# A nanobody against a bacterial response regulator

A proline at the start of a helix is the landmark of this site on a bacterial two-component response regulator. An acidic loop precedes it, and the helix continues with a mix of nonpolar, polar and charged side chains.

Target sequence: MPHHIVIVEDEPVTQARLQSYFTQEGYTVSVTASGAGLREIMQNQPVDLILLDINLPDENGLMLTRALRERSTVGIILVTGRSDRIDRIVGLEMGADDYVTKPLELRELVVRVKNLLWRIDLARQAQPHTQDNCYRFAGYCLNVSRHTLERDGEPIKLTRAEYEMWWHL

Starting nanobody: QVQLQESGGGLVQAGGSLRLSCAASGSTLGIDYAGWYRQAPGKLRELVAAIYSSGRLRYADSVKGRFTISRDNAKNTVYLQMNSLKAEDTAVYYCNALFVDGYDDAEYWGQGTQVTVSS

The two are predicted to dock like this:
Amino acid sequence: MPHHIVIVEDEPVTQARLQSYFTQEGYTVSVTASGAGLREIMQNQPVDLILLDINLPDENGLMLTRALRERSTVGIILVTGRSDRIDRIVGLEMGADDYVTKPLELRELVVRVKNLLWRIDLARQAQPHTQDNCYRFAGYCLNVSRHTLERDGEPIKLTRAEYEMWWHL
Amino acid sequence: QVQLQESGGGLVQAGGSLRLSCAASGSTLGIDYAGWYRQAPGKLRELVAAIYSSGRLRYADSVKGRFTISRDNAKNTVYLQMNSLKAEDTAVYYCNALFVDGYDDAEYWGQGTQVTVSS
């Protein structure tokens, strides 16, 4: 199944532009103009990544980002205006994975989306599914019960601080 | 050069109907998005209805159930069927269209057509 991207954007032409670009790249694309619409889509379908405009007609997109992150590890890329520098910093603190500013550089945005989805896919493959409670990704095995890391069967020594860094990848 | 030409406006009695057309010329690309907007004197331009390349439709709350947007891709033409017209629908109606070719895109506006609803 192609990844499912939701575009949350109130401005109709920008919404259409984004839908066309990501559809051309082979994604399943849903669009909505509001936070309420996003919640409806998420209730009915799995969503891999959200392109979220901070400025929505029904609610603050930064607060929506926090609410989404409290419940989910879905990819979140914020779309901000040029004058919203503080909103970008706050957005990352609220749990957004990345941000882009208007006017959009669409080829760049497509690359950012691809890279984030790749990281999300790696994280999903690393979910524990063995007796060892081991997250497996990119040839590594991170054992969350024993706080150990292996690569291709060879142990890698970690301090507690290093383990915590790996867990957040 | 792409041009959008609106037609079908005019004077109509309240409760009546009109059908607006927006014909695109000068492009071999299909329309990726089309919208009808309206602007009454002293007010901001507002979206009335939109149709996307996917076929998805969007309507302003004030026109739901009364207006229908549609298109004929072979003619590169977008229509707005307006039924049960009210005095509040009096405005200049503008067609807006987006054409996408890979990562290049272009947005165009028509010149507008007057719709006047008399009571």

Every structure and binding outcome here is a computational prediction, not a measurement. Residues are numbered sequentially along each chain, without an antibody numbering scheme. Each variant is made from the best design so far.

## 1. Y to H at position 52, L to V at position 98

The binder's Y52, in CDR2, hydrogen-bonds to target Q15 and rests against A16. Its L98, in CDR3, covers target V13, A16 and R17. Predicted affinity falls sharply relative to the starting design, and both edits are dropped. No reliable binding mode emerges. Both side chains shrink, which may loosen the fit, but their effects cannot be separated.

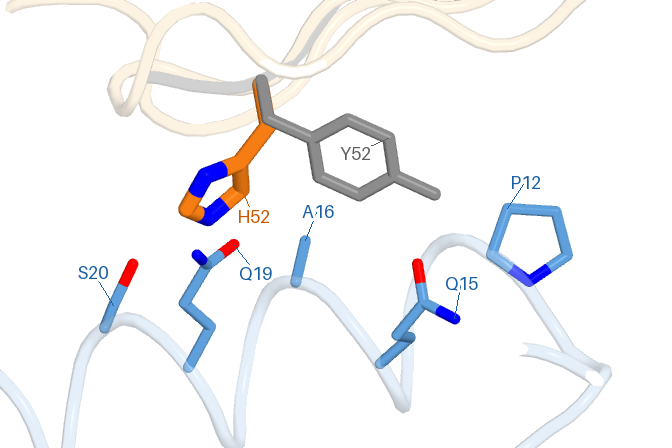
Y to H at position 52, overlaid on the earlier pose near target P12, Q15 and A16, with the old side chain gray, the new one orange and the target blue. Here and below, any dashes link polar atoms that lie close in one sampled model; the description keeps to bonds found in a majority of the models.

## 2. L to Q at position 98

This edit alone replaces the leucine covering target V13, A16 and R17. Modelled binding is far inferior, with no trustworthy complex, so leucine stays. A polar amide probably suits this largely nonpolar patch poorly.

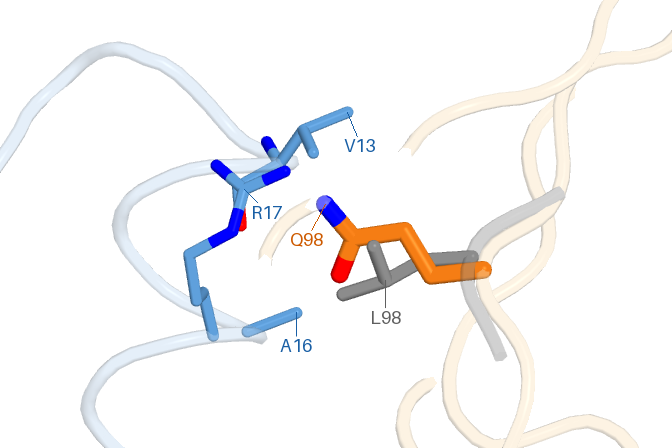
L to Q at position 98, overlaid on the earlier pose near target V13, A16 and R17.

## 3. Y to W at position 33, Y to N at position 103

The binder's Y33, in CDR1, lies against target P12, V13 and A16. Its Y103, in CDR3, touches target Y21 and R107 and hydrogen-bonds to E25 and, through the backbone, Y21. This form is predicted to grip much less tightly and is discarded. Its placement is uncertain: tryptophan might crowd the helix, or asparagine might offer too little surface.

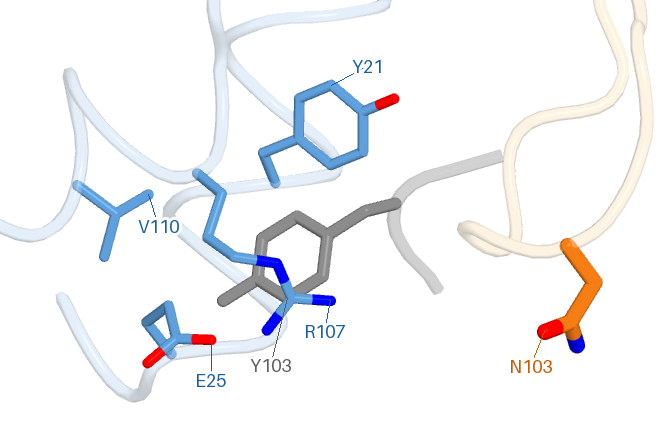
Y to N at position 103, overlaid on the earlier pose near target Y21, E25 and R107.

## 4. Y to W at position 103

The binder's Y103 sits against target Y21 and R107, with a hydrogen bond to E25. Computed affinity stays about level, and tyrosine remains. Tryptophan keeps the backbone bond to target Y21 and lies against E25, R107 and V110. Its broader ring may compensate for the lost bond to E25.

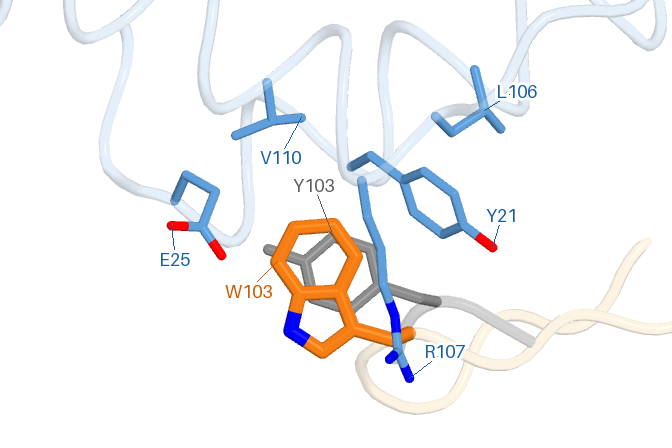
Y to W at position 103, beside target Y21, E25, R107 and V110.

## 5. Y to V at position 33

The binder's Y33 meets target P12, V13 and A16. Predicted binding is superior, making this the best design so far.

Valine touches the same residues. The binder's L47 and A50 now reach target P12, and its Y37 hydrogen-bonds to E11, although contacts with target A16, Q24 and R107 are lost elsewhere. The smaller side chain probably lets the nanobody settle closer around the proline.

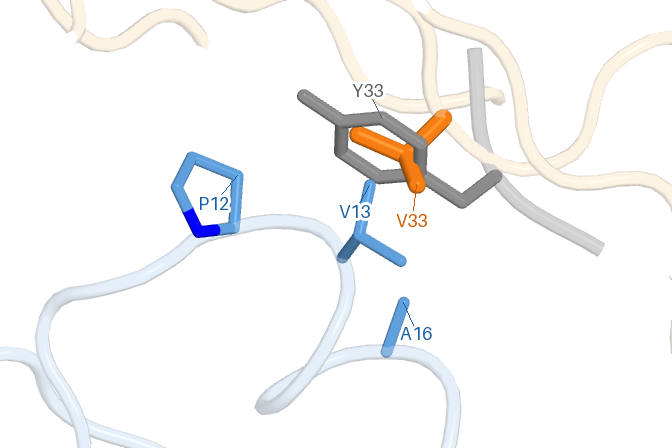
Y to V at position 33, beside target P12, V13 and A16.

## 6. V to I at position 33, N to L at position 96

The binder's V33 contacts target P12, V13 and A16, while its N96, in CDR3, only grazes V13. This form is expected to hold the target far less tightly, and neither edit is kept. The model finds no convincing arrangement. Added bulk near target V13 could be responsible, from either edit or both.

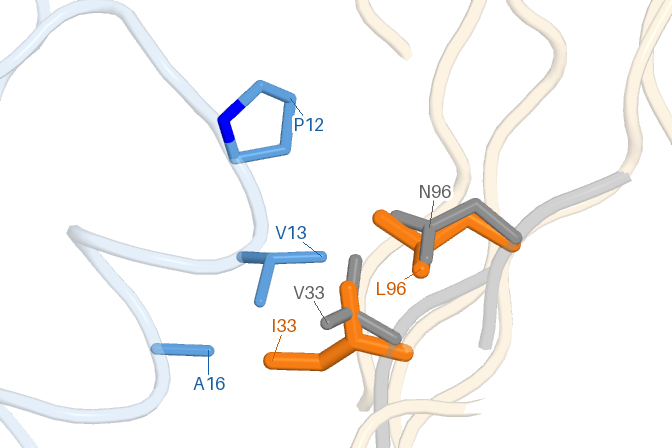
V to I at position 33 and N to L at position 96, overlaid on the earlier pose near target P12, V13 and A16.

## 7. L to P at position 98

The binder's L98 spans target V13, A16 and R17. Predicted affinity falls, so leucine stays.

Proline retains target A16 and R17, but the nanobody moves. Its R58 gains a salt bridge to target D10, while its Y52 and R56 lose their hydrogen bonds to Q15. Proline restricts the backbone, and here the resulting repositioning seems to cost more than it returns.

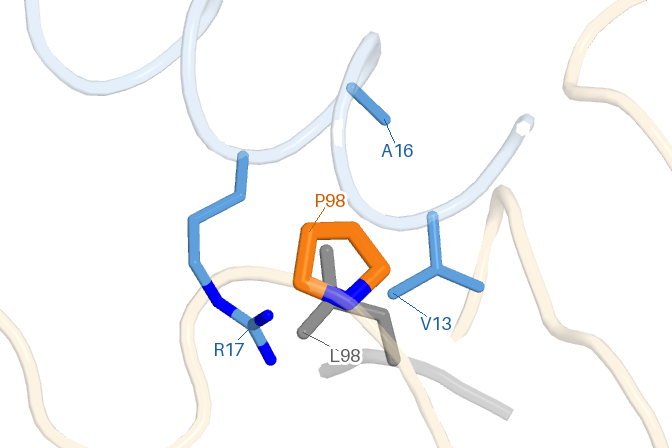
L to P at position 98, beside target V13, A16 and R17.

## 8. N to L at position 96, L to F at position 98

The binder's N96 skims target V13, and its L98 covers V13, A16 and R17. Computed binding is far inferior, and the pair is dropped. No dependable complex is predicted. The ring may overfill the space against the helix, though its effect is not isolated.

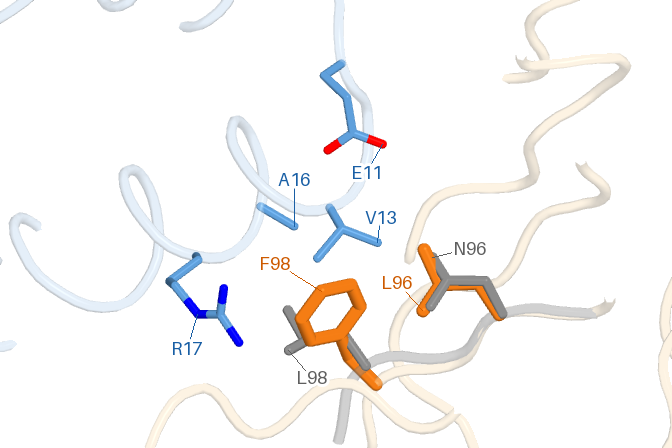
N to L at position 96 and L to F at position 98, overlaid on the earlier pose near target V13, A16 and R17.

## 9. Y to I at position 52

The binder's Y52 now lies against target P12 and hydrogen-bonds to Q15. The isoleucine form is predicted to grip far less tightly, with no clear docking position, so tyrosine stays. Isoleucine has neither a flat ring nor a hydroxyl, and either loss could matter.

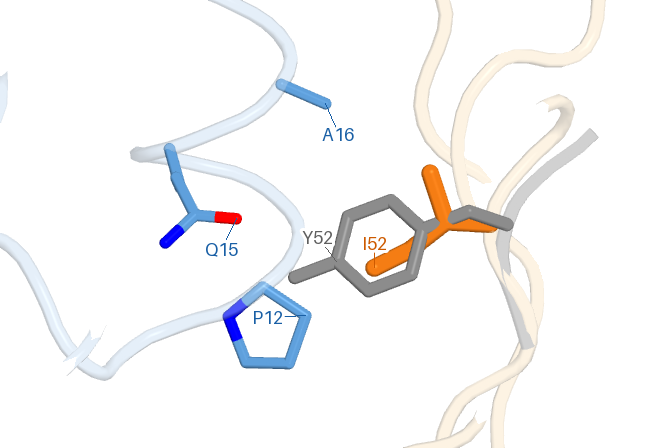
Y to I at position 52, overlaid on the earlier pose near target P12, Q15 and A16.

## 10. D to S at position 105

The binder's D105, in CDR3, rests against target R17 and forms a salt bridge with it. Modelled affinity rises, and the edit is carried forward. Serine still touches target R17 and hydrogen-bonds to it. A small neutral group may satisfy the arginine at a lower cost in shedding water than a carboxylate.

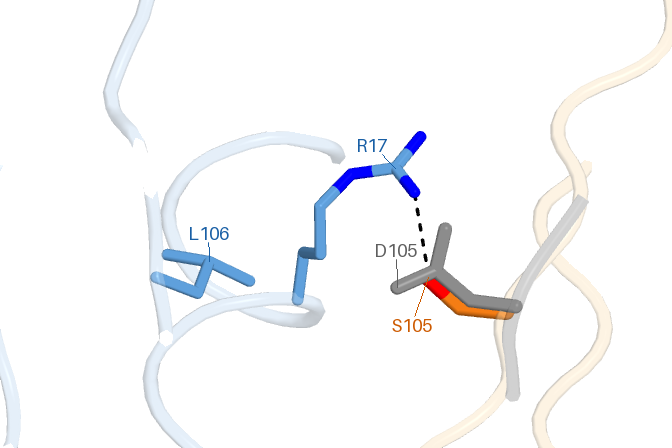
D to S at position 105, beside target R17.

## 11. G to S at position 30, L to P at position 98

The binder's G30, in CDR1, has no lasting target contact, while its L98 meets target V13, A16 and R17. Predicted binding is roughly indistinguishable from that of the best design so far, and neither edit is kept.

Serine makes no stable contact, and proline touches target V13 and A16. The nanobody repositions, its Y52 trading a hydrogen bond to target Q15 for one to the D10 backbone, which its R58 releases. These exchanges may roughly cancel.

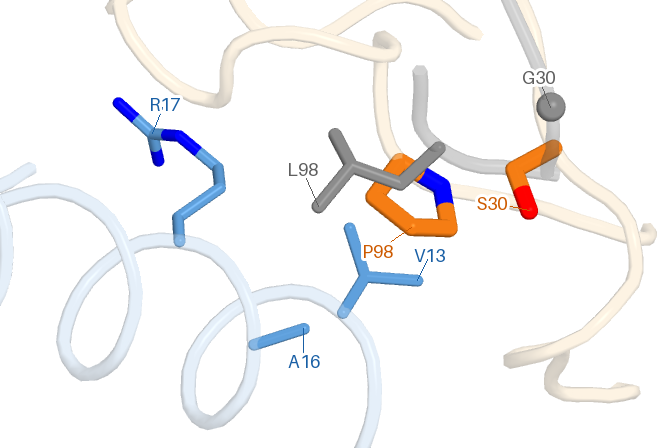
G to S at position 30 and L to P at position 98, with target V13, A16 and R17.

## 12. R to P at position 58, Y to E at position 103

The binder's R58, in CDR2, hydrogen-bonds to the target's D10 backbone. Its Y103 lies along target Y21, Q24 and E25, bonding to the last. The computed grip is far weaker, and both edits are discarded. No credible complex emerges. Proline could distort the binder's backbone, and glutamate could repel target E25.

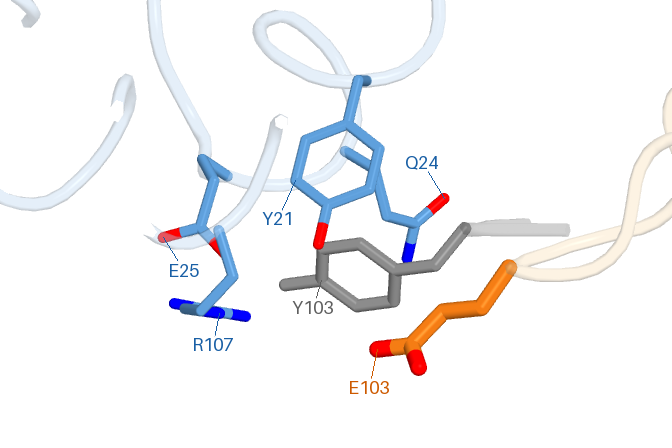
Y to E at position 103, overlaid on the earlier pose near target Y21, Q24 and E25.

## 13. D to N at position 32, D to E at position 101

The binder's D32, in CDR1, brushes target A16, and its D101, in CDR3, makes no persistent contact. Predicted affinity rises, and both edits are carried forward. Asparagine lightly touches target A16 and S20, while glutamate remains unengaged. These contacts do not explain the gain, and neither edit can be credited alone.

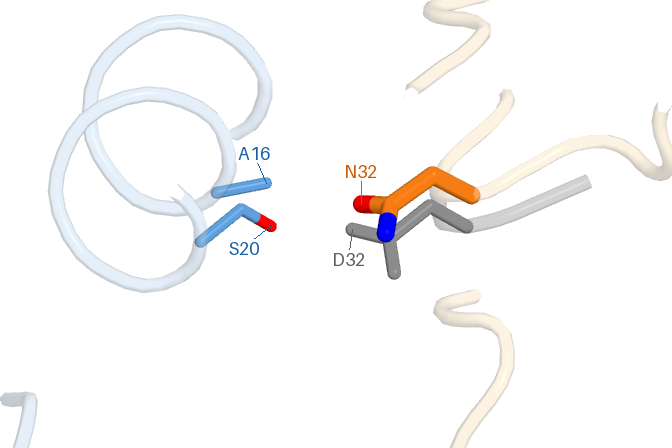
D to N at position 32, beside target A16 and S20.

## 14. N to L at position 96

The binder's N96 makes only glancing contact with target V13. Modelled binding is about the same, so asparagine stays.

Leucine sits more fully against target V13, but the binder's V33 loses V13 and A16, and its L98 loses A16. Contact seems to be redistributed rather than added. This tolerance suggests the edit was not the sole problem in variants 6 and 8, although the design has since changed.

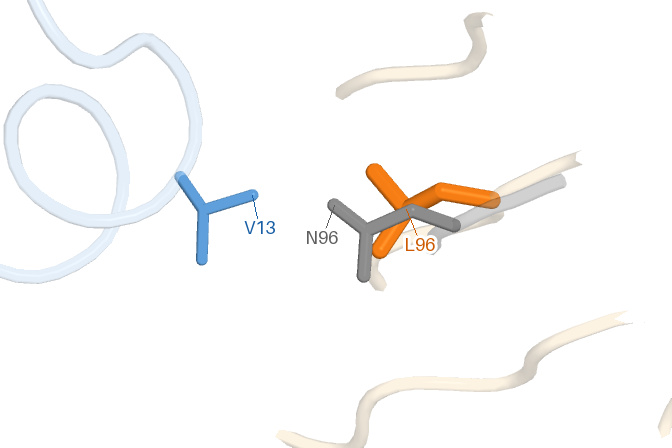
N to L at position 96, beside target V13.

## 15. N to D at position 32, A to R at position 50

The binder's N32 grazes target A16 and S20, and its A50, in CDR2, sits against P12. This form is predicted to grip much less tightly and is dropped. It cannot be placed reliably. Earlier designs accommodated aspartate at 32, so the likelier cause is a long, charged arginine crowding the target's proline.

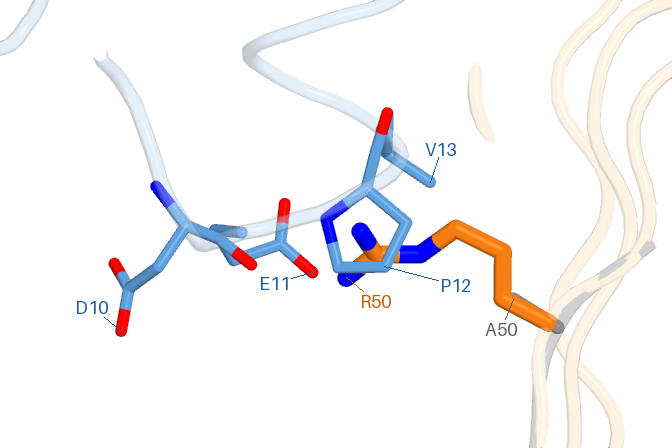
A to R at position 50, overlaid on the earlier pose near target D10, E11, P12 and V13.

## 16. R to M at position 58, L to P at position 98

The binder's R58 bonds to the target's D10 backbone, and its L98 covers V13, A16 and R17. Computed affinity rises, and this becomes the best design so far.

Methionine only brushes target D10, and proline touches V13. As the nanobody moves, its V33 gains target P12, and its Y52 switches its hydrogen bond from Q15 to the D10 backbone. Proline at 98 brought no predicted gain earlier. Replacing arginine may ease tyrosine's approach to the loop, but that edit is never tested alone.

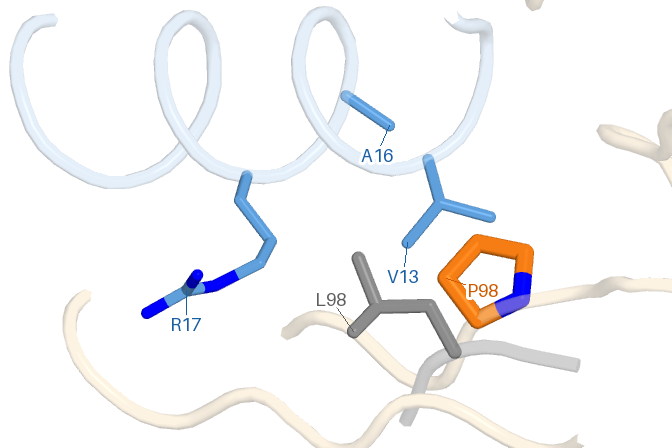
L to P at position 98, beside target V13, A16 and R17.

## 17. Y to I at position 52, V to Y at position 100

The binder's Y52 bonds to the target's D10 backbone and touches D10, P12, Q15 and A33. Its V100, in CDR3, meets target A16, R17 and S20. Predicted binding is far inferior, with no well-defined complex, and neither edit is kept. Losing tyrosine at 52 may suffice, as in variant 9, leaving the effect at 100 unknown.

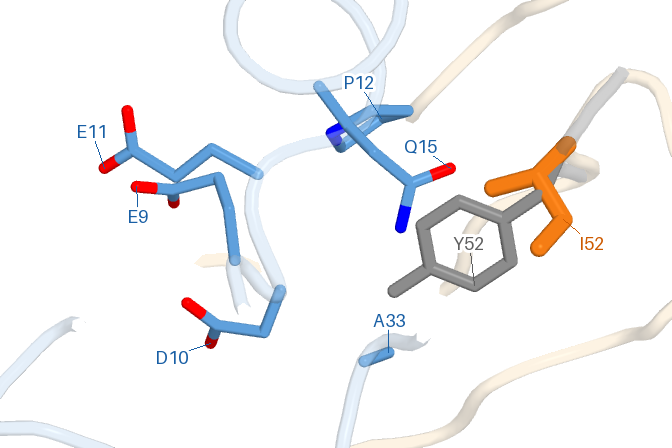
Y to I at position 52, overlaid on the earlier pose near target D10, P12, Q15 and A33.

## 18. G to S at position 30

The binder's G30 has no regular contact with the target. The serine form is expected to grip about as tightly, and glycine stays. Serine also makes no lasting contact, consistent with a position outside the interface.

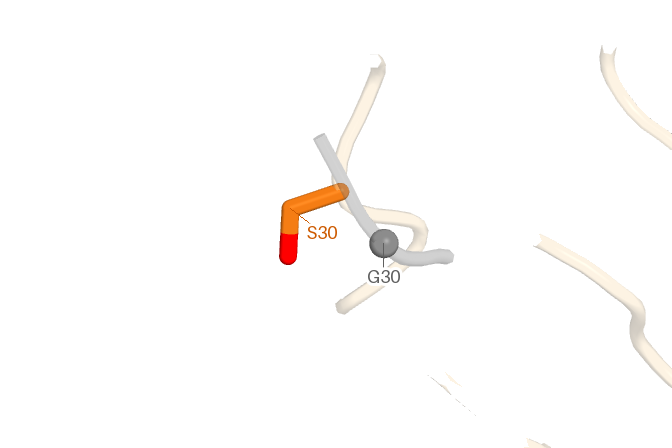
G to S at position 30, with no target residue close enough to draw.

## What the predictions favor

The best design overall is variant 16, which has a confidently modelled interface and is predicted to bind far better than the start. It carries the new residues N32, V33, M58, P98, E101 and S105.

Final nanobody: QVQLQESGGGLVQAGGSLRLSCAASGSTLGINVAGWYRQAPGKLRELVAAIYSSGRLMYADSVKGRFTISRDNAKNTVYLQMNSLKAEDTAVYYCNAPFVEGYDSAEYWGQGTQVTVSS

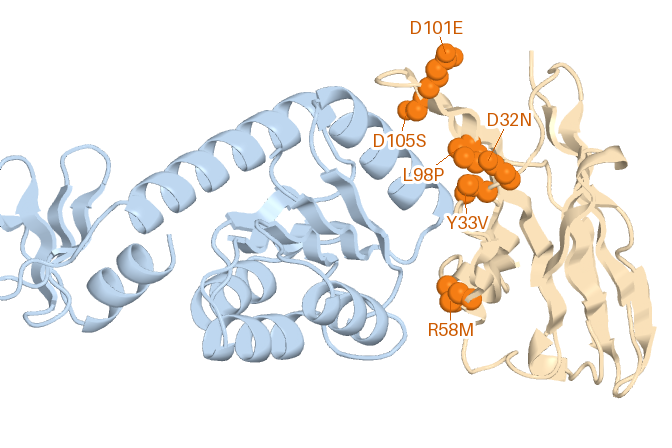
The final complex, with the target pale blue, the binder pale orange and side chains that differ from the start as orange spheres.

The predictions favor a close, nonpolar fit around target P12, V13 and A16, supplied by the binder's V33, L47 and A50, with V100 continuing along the helix. They favor tyrosine at binder position 52, whose ring and hydroxyl can engage the target's D10 loop and helix together. Position 98 suits leucine or, depending on the surrounding design, proline, which is favored here alongside methionine at 58.

Farther along, they favor a large aromatic at binder position 103, near target Y21 and E25, and serine over aspartate at 105, facing target R17. The binder's S53 and G102 backbone add hydrogen bonds to target Q19 and S20.

The clearest things to avoid are isoleucine at binder position 52 and glutamine at 98. More tentatively, since these edits came in pairs, the predictions disfavor side chains larger than valine at 33, arginine at 50, phenylalanine at 98, and asparagine or glutamate at 103.